# A nanobody against a Sel1 repeat family protein

A methionine, with its flexible, greasy side chain, sat on a helix beside a phenylalanine and a tyrosine at the site studied here. The target was a Sel1 repeat family protein from Alphaproteobacteria, possibly a single domain of it, and the binder was a nanobody. All structures, and all judgments of whether a substitution helped or harmed binding, came from computation rather than measurement.

Target sequence: MKFFVIAAHIFFLTAQNAFSQSFDKGFTAYMLGNYFQAIIEWRHKASLGSATAMANLGNMYEVGAGVEQDKVLAHQWYNLAASNGDVVARKNKQNLEKNMTELQISNARILAKKCMVSGYLDCD

Starting nanobody: QVQLQESGGGLVQSGGSLRLSCAASRNISSFFAFGWYRQAPGNQRELVASISNSGDTNYVDSVKGRFTISRDIAENTVYLQMNSLNPEDTAVYYCKGILIAGGKKYEYWGKGTQVTVSS

In silico complex, binder last:
């Protein structure tokens, strides 16, 4: 009886070791050069609270891929991603600040708070 | 100043397997993303698989279930495991790394490695 239970438990675990690989439609679009579609996909995930999607939007605004380059919006999205635990986004935010005015940083913080309070619906 | 070097290509019979390696001269965890691309003679270079800095993987339909992209940060290398190869997989395979720094996007390509699948 005990050996049967152990064998069934081991079989069950090995049968479930095949994890589905994660999927991100935004990254697929990005790697194909379809930056506008990448932004659409990541805006949707960011509205659901994805820190990774927020960080990716920050990157898109920082370099102007699929959107006009905008350091204030890049900072906003990095701030939100960092607030949700994205360590890389925190570093990117700090590096970006080296090339921003105090007024730009202040505006970006105001926009990030507005975005967060709206439940990620008013983030422009 | 970033260099990517592919290896592991070669000649293999249909149904066989190969593992491609892309060694980076820089810590791969600092990259935004890596991708494997392939180019057969007379064709455009096409995306095969990609992996993001968060570990998310994506594949084109023609390779799903057969190919696996992965990375090993300790070895500073990105891999493409290719199983159940067929002659239509014959191409030069290229590794691409994307780095975002200083408000700019940088794309780095390896020189490519030939994969030839015979019947």
């Amino acid at each position: 009886m005990k050996f049967f239970v152990i064998a069934a438990h081991i079989f069950f675990l090995t049968a479930q070791n095949a994890f589905s690989q994660s999927f991100d439609k935004g990254f697929t679009a990005y790697m194909l050069g379809n930056y506008f579609q990448a932004i659409i996909e990541w805006r949707h995930k960011a509205s659901l609270g994805s820190a990774t999607a927020m960080a990716n939007l920050g990157n898109m605004y920082e370099v102007g891929a699929g959107v006009e380059q905008d350091k204030v919006l890049a900072h906003q999205w990095y701030n939100l991603a960092a607030s949700n635990g994205d360590v890389v986004a925190r570093k990117n935010k700090q590096n970006l600040e080296k090339n921003m005015t105090e007024l730009q940083i202040s505006n970006a913080r105001i926009l990030a708070k507005k975005c967060m309070v709206s439940g990620y619906l008013d983030c422009d | 100043q970033v260099q990517l070097q592919e290896s592991g290509g070669g000649l293999v019979q249909s149904g066989g397997s190969l593992r491609l390696s892309c060694a980076a001269s820089r810590n791969i965890s600092s990259f935004f993303a890596f991708g494997w691309y392939r180019q057969a003679p007379g064709n455009q270079r096409e995306l095969v698989a990609s992996i993001s800095n968060s570990g998310d993987t994506n594949y084109v339909d023609s390779v799903k279930g057969r190919f696996t992209i992965s990375r090993d940060i300790a070895e500073n290398t990105v891999y493409l495991q290719m199983n159940s190869l067929n002659p239509e997989d014959t191409a030069v395979y290229y590794c691409k790394g994307i780095l975002i720094a200083g408000g700019k996007k940088y794309e780095y390509w390896g020189k490519g490695t030939q994969v030839t699948v015979s019947s």

Numbering ran sequentially along each chain, without an antibody scheme. At the start, binder Phe32, Tyr37, Leu47, Ser50, Ser52 and Ile98 gathered around target Phe27, Tyr30 and Met31, while the CDR3 loop reached target Tyr35, Asn59 and Glu62. Each step made a substitution in the best design so far, called the reference, and was compared with it.

Step 1. Binder lysine 105, in CDR3, was changed to tryptophan. The lysine had hydrogen-bonded to target Tyr35. The prediction was that this would make the binder much less potent, so the starting design remained the reference. No reliable complex emerged. A rigid ring was perhaps a poor replacement for a flexible chain with a polar tip.

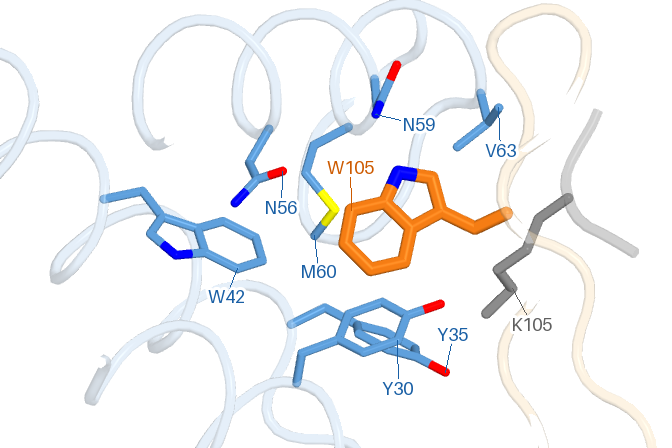
Lysine 105 to tryptophan near target Tyr30, Tyr35 and Val63, with the old side chain gray, the new one orange and target residues blue. Each close-up shows one of several predicted models, with close polar atoms joined by dashes; the discussion ignores those that don't recur across predictions.

Step 2. Binder phenylalanine 34, in CDR1, became leucine. It had only grazed target Met31. Per the model, the substitution probably lowered affinity, and it was set aside. The binder could not be placed with confidence. So faint a contact hardly explained this, though the ring may have supported the nanobody's own fold.

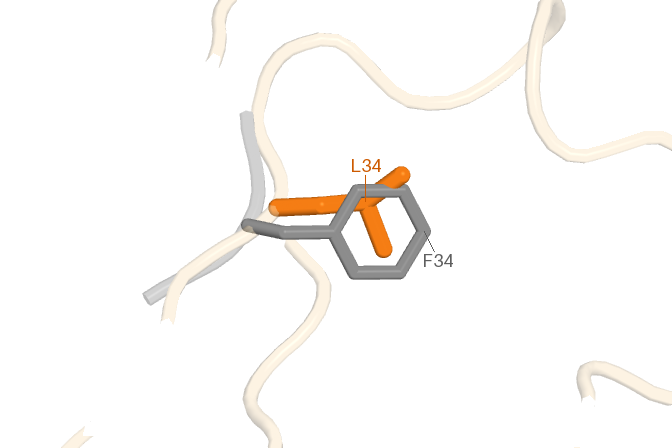
Phenylalanine 34 to leucine, with no target residue near enough to draw.

Step 3. Binder serine 50, in CDR2, became tryptophan. The serine had rested against target Met31. This variant was predicted to bind better and became the reference. Trp50 lay against target Asp24, Phe27 and Met31 and hydrogen-bonded to Thr28. Binder Asn58 lost its hydrogen bond to the Asp24 backbone, but binder Asp56 no longer had its negative charge close to Asp24. The indole probably filled space that serine had left empty, while its NH served a polar neighbour.

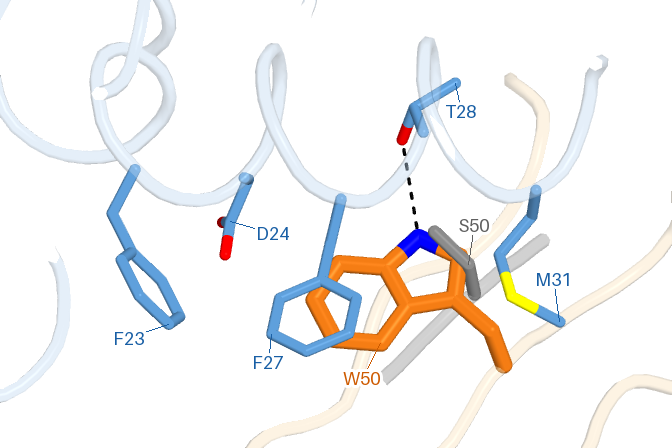
Serine 50 to tryptophan beside target Asp24, Phe27, Thr28 and Met31.

Step 4. Binder serine 52, in CDR2, became isoleucine. The serine had sat against target Phe27. With isoleucine in place, modelled binding was far weaker, and the Trp50 design stayed the reference. Ile52 still met Phe27, but binder Phe32 left target Asn56 and Trp50 lost its bond to Thr28. The branched side chain may have nudged its neighbours out of position.

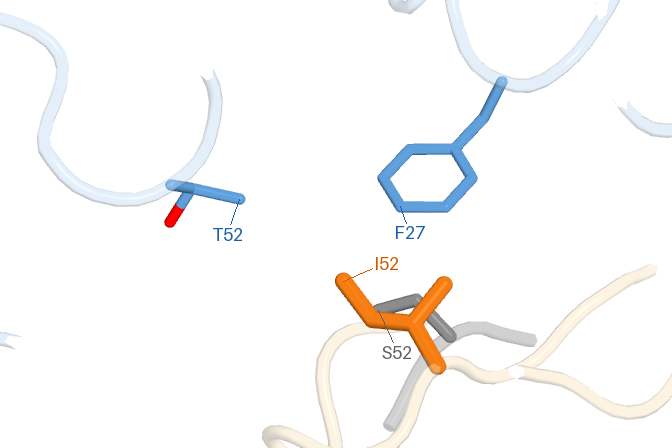
Serine 52 to isoleucine near target Phe27 and Thr52.

Step 5. The same serine 52, lying against target Phe27, became glycine. This was expected to leave the binder much less potent than the reference, and it was not kept. Gly52 scarcely reached Phe27, and binder Ala33 lost its contact with target Met31. Together with step 4, this suggested a snug space that needed some side chain, but only a small one.

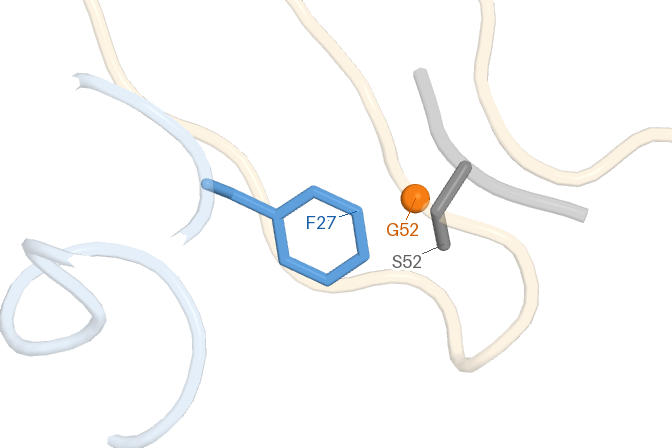
Serine 52 to glycine next to target Phe27.

Step 6. Binder aspartate 56, in CDR2, became proline. In the reference it only brushed target Thr52. The model indicated a steep fall in affinity, so aspartate stayed. Pro56 made no lasting contact. Binder Tyr37 gained packing on target Met31, but Ala33 lost it, and the Trp50 bond to Thr28 disappeared. Proline's constrained backbone probably reshaped the loop.

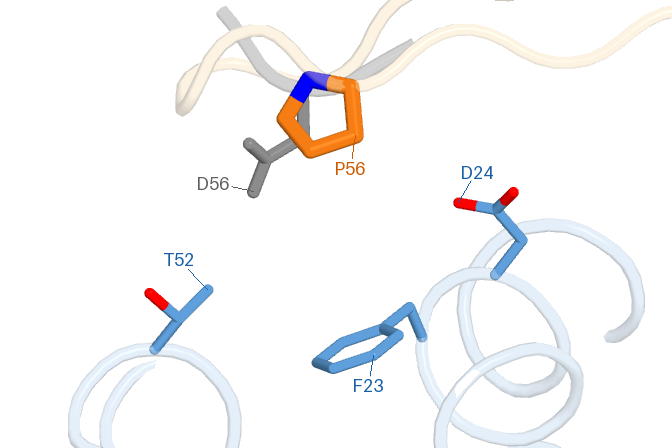
Aspartate 56 to proline near target Phe23, Asp24 and Thr52.

Step 7. Binder glycine 35, in CDR1, became methionine. The glycine had been just within reach of target Met31. The variant was dropped, its predicted binding being far worse. Met35 did press on Met31, and binder Asn58 gained a hydrogen bond to target Thr28. However, binder Ala33 lost Met31, Tyr37 lost its bond to the Met31 backbone, Leu47 lost target Leu32, and Asp56 again approached the like charge of Asp24. The new side chain seemed to occupy room that the target's methionine needed.

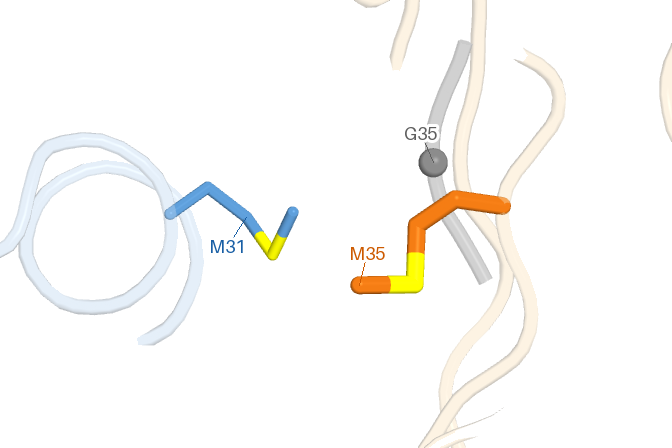
Glycine 35 to methionine beside target Met31.

Step 8. Binder asparagine 58, in CDR2, became leucine. It had lightly touched target Asp24 and Thr28. With leucine there, the computed binding was much poorer, and the reference stood. No trustworthy arrangement was found. A hydrocarbon side chain may have suited this polar edge badly, although the slight original contacts did not account for so large a loss.

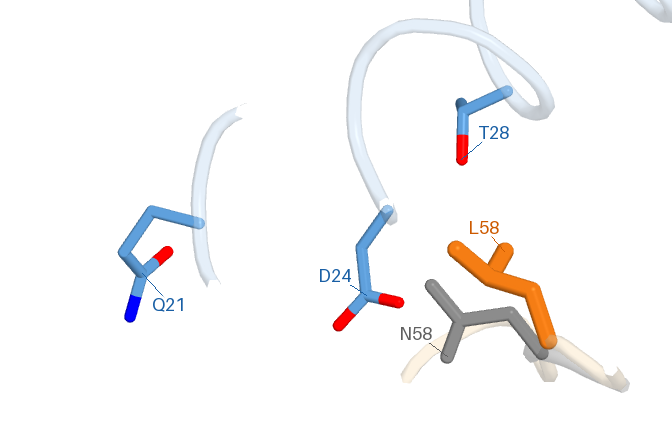
Asparagine 58 to leucine near target Gln21, Asp24 and Thr28.

Step 9. Binder phenylalanine 32, in CDR1, became aspartate. The ring had nestled against target Phe27, Tyr30, Asn56 and Asn59. The substitution was predicted to make the binder less potent and was discarded. The nanobody docked differently, and Asp32 held no consistent contact. A short, charged group presumably could not replace a broad ring among aromatic neighbours.

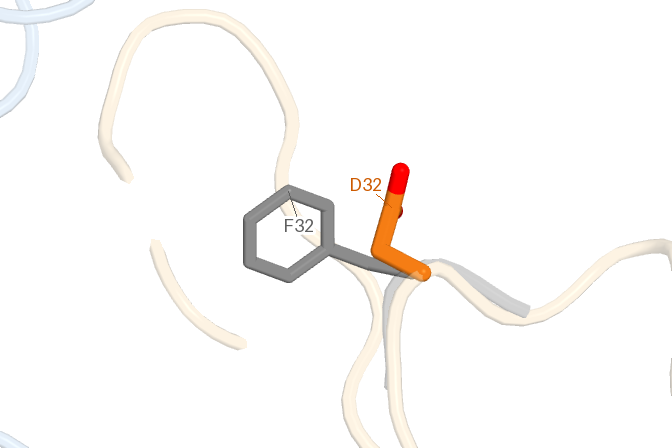
Phenylalanine 32 to aspartate, with the old binder laid onto the new pose and no target residue near enough to draw.

Step 10. Binder serine 52, the neighbour of target Phe27, became glutamine. According to the model, affinity probably fell, and serine was retained. Gln52 kept the Phe27 contact and binder Lys105 gained packing on target Tyr35, but Trp50 lost both its packing on Asp24 and its bond to Thr28. As with isoleucine, extra bulk appeared to disturb the tryptophan, though glutamine's flexibility may have softened the penalty.

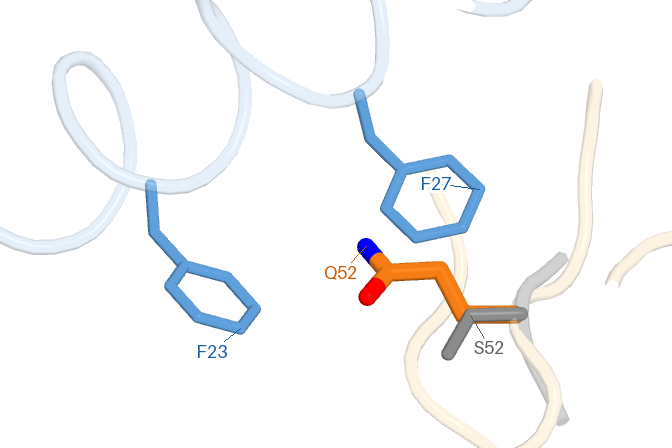
Serine 52 to glutamine near target Phe23 and Phe27.

Step 11. Binder isoleucine 98, in CDR3, became tryptophan. The isoleucine had leaned on target Tyr30 and Met31. This variant was computed to bind far worse and was rejected. It gave no dependable complex. Unlike serine 50, isoleucine 98 probably filled its space already, leaving no room for an indole.

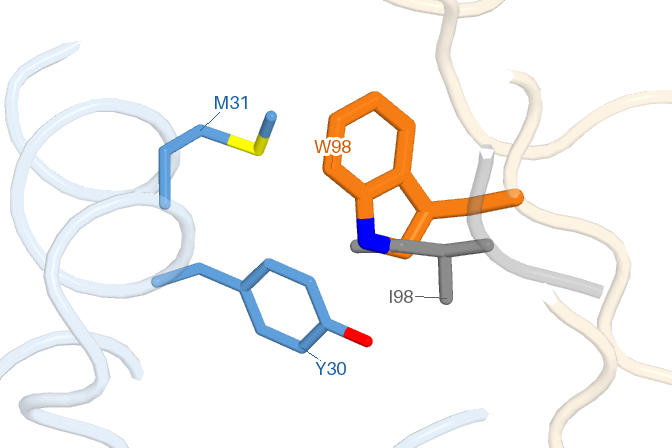
Isoleucine 98 to tryptophan beside target Tyr30 and Met31.

Step 12. Binder phenylalanine 32, which contacted target Phe27, Tyr30, Asn56 and Asn59, became isoleucine. With this substitution, predicted binding weakened greatly, and the reference was unchanged. The model found no convincing placement. Hydrophobicity alone was apparently insufficient, and the ring's flat shape and reach probably mattered.

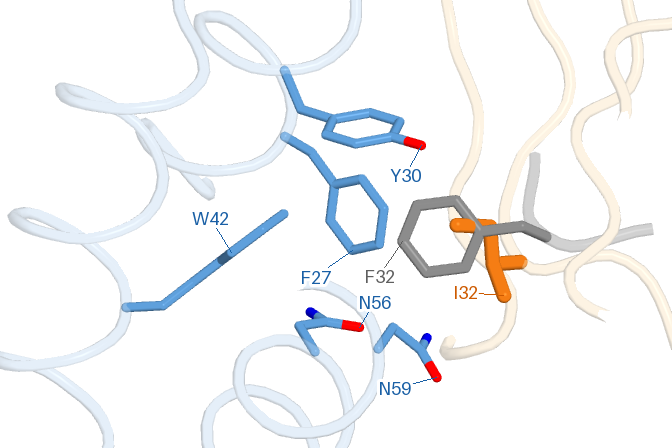
Phenylalanine 32 to isoleucine among target Phe27, Tyr30, Asn56 and Asn59.

Step 13. Binder tryptophan 50 became phenylalanine. The tryptophan had covered target Asp24, Phe27 and Met31 and hydrogen-bonded to Thr28. The smaller ring was expected to reduce potency, so tryptophan stayed. Phe50 lay against Phe27, Thr28 and Met31, but it no longer packed on Asp24 and could not donate the hydrogen bond. Binder Asn58 bonded to Thr28 instead, seemingly without making up the difference. Both the size and the NH of the indole may have counted.

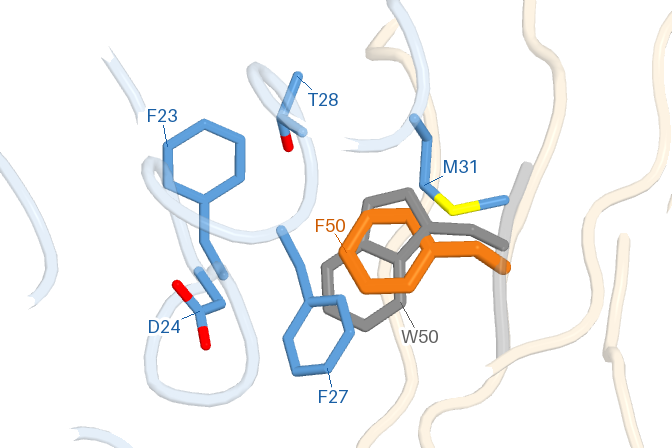
Tryptophan 50 to phenylalanine beside target Asp24, Phe27, Thr28 and Met31.

Step 14. Binder phenylalanine 32, set against target Phe27, Tyr30, Asn56 and Asn59, became serine. Per the model, affinity probably dropped sharply, and the substitution was left behind. The binding geometry was too uncertain to read. Charged, branched and small polar replacements had all fared worse, pointing to a need for the aromatic ring.

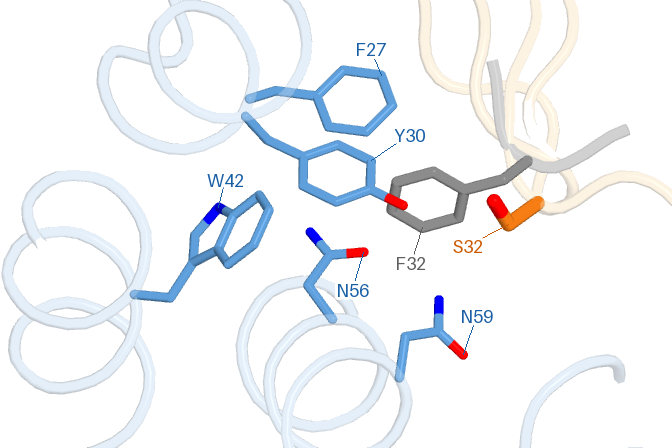
Phenylalanine 32 to serine among target Phe27, Tyr30, Asn56 and Asn59.

Step 15. Binder glycine 103, in CDR3, became serine. In the reference, its backbone hydrogen-bonded to target Gln69. The variant was predicted to bind better and became the reference, carrying Trp50 with it. Ser103 kept that backbone bond while also packing against target Glu62 and hydrogen-bonding to it. A small hydroxyl probably suited the carboxylate without displacing the loop.

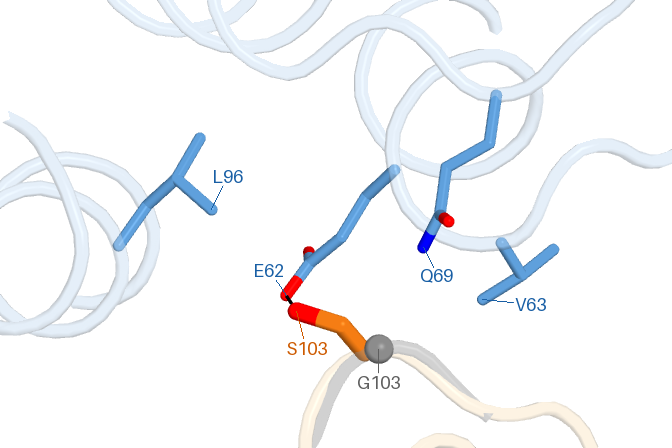
Glycine 103 to serine near target Glu62, Val63 and Gln69.

Step 16. Binder serine 54, in CDR2, became arginine. The serine had made no persistent contact with the target. With arginine in place, modelled binding improved, and this design became the reference. Arg54 lay along target Thr52 and Val88 and formed a salt bridge with Asp86. Its length probably let it collect packing on the way to an acidic partner beyond serine's reach.

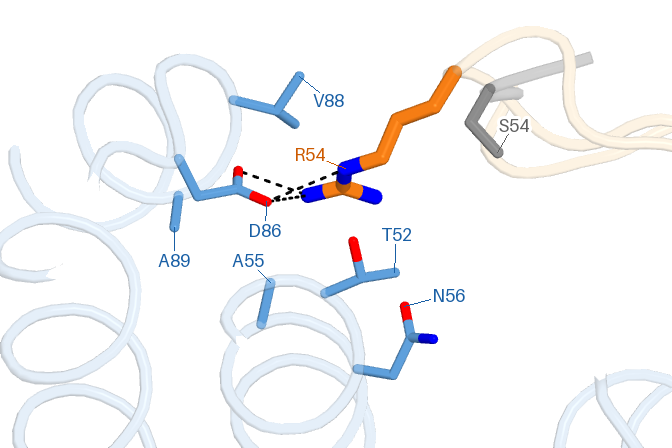
Serine 54 to arginine near target Thr52, Asp86 and Val88.

The best design overall combined serine 50 to tryptophan, glycine 103 to serine and serine 54 to arginine. It was predicted to bind far better than the starting nanobody, with a confidently modelled interface.

Final nanobody: QVQLQESGGGLVQSGGSLRLSCAASRNISSFFAFGWYRQAPGNQRELVAWISNRGDTNYVDSVKGRFTISRDIAENTVYLQMNSLNPEDTAVYYCKGILIAGSKKYEYWGKGTQVTVSS

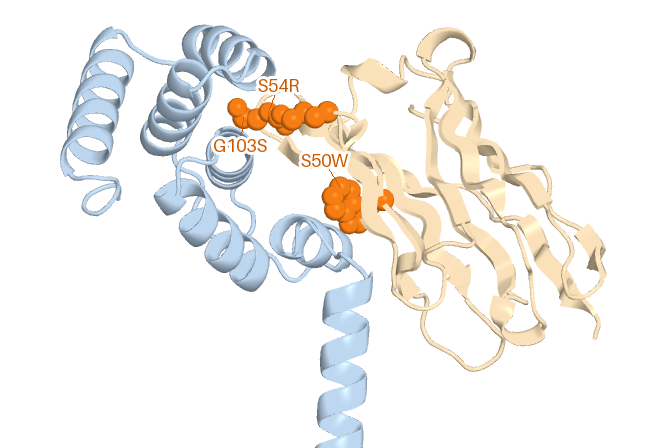
The whole final complex, with the target pale blue, the binder pale orange and the side chains that differ from the start shown as orange spheres.

The predictions favored a close-fitting hydrophobic centre around target Phe27, Tyr30 and Met31. On the binder, that meant an aromatic ring at 32, isoleucine rather than a bulky ring at 98, and tryptophan at 50, where it could also hydrogen-bond to target Thr28. Small residues completed the fit, with serine at 52 and glycine at 35. Binder Ala33, Tyr37, Leu47 and Ile100 also contacted the target but were never varied.

At the rim, the predictions favored polar side chains matched to target partners: binder Arg54 for Asp86, Ser103 for Glu62, and Lys105 for Tyr35, which binder Glu107 also bonded in the final design. They disfavored removing the ring at 32, crowding positions 35, 52 or 98, stripping 52 to glycine, and putting tryptophan at 105. They also disfavored leucine at 34 or 58 and proline at 56, a reminder that a residue with little target contact was not necessarily free to change.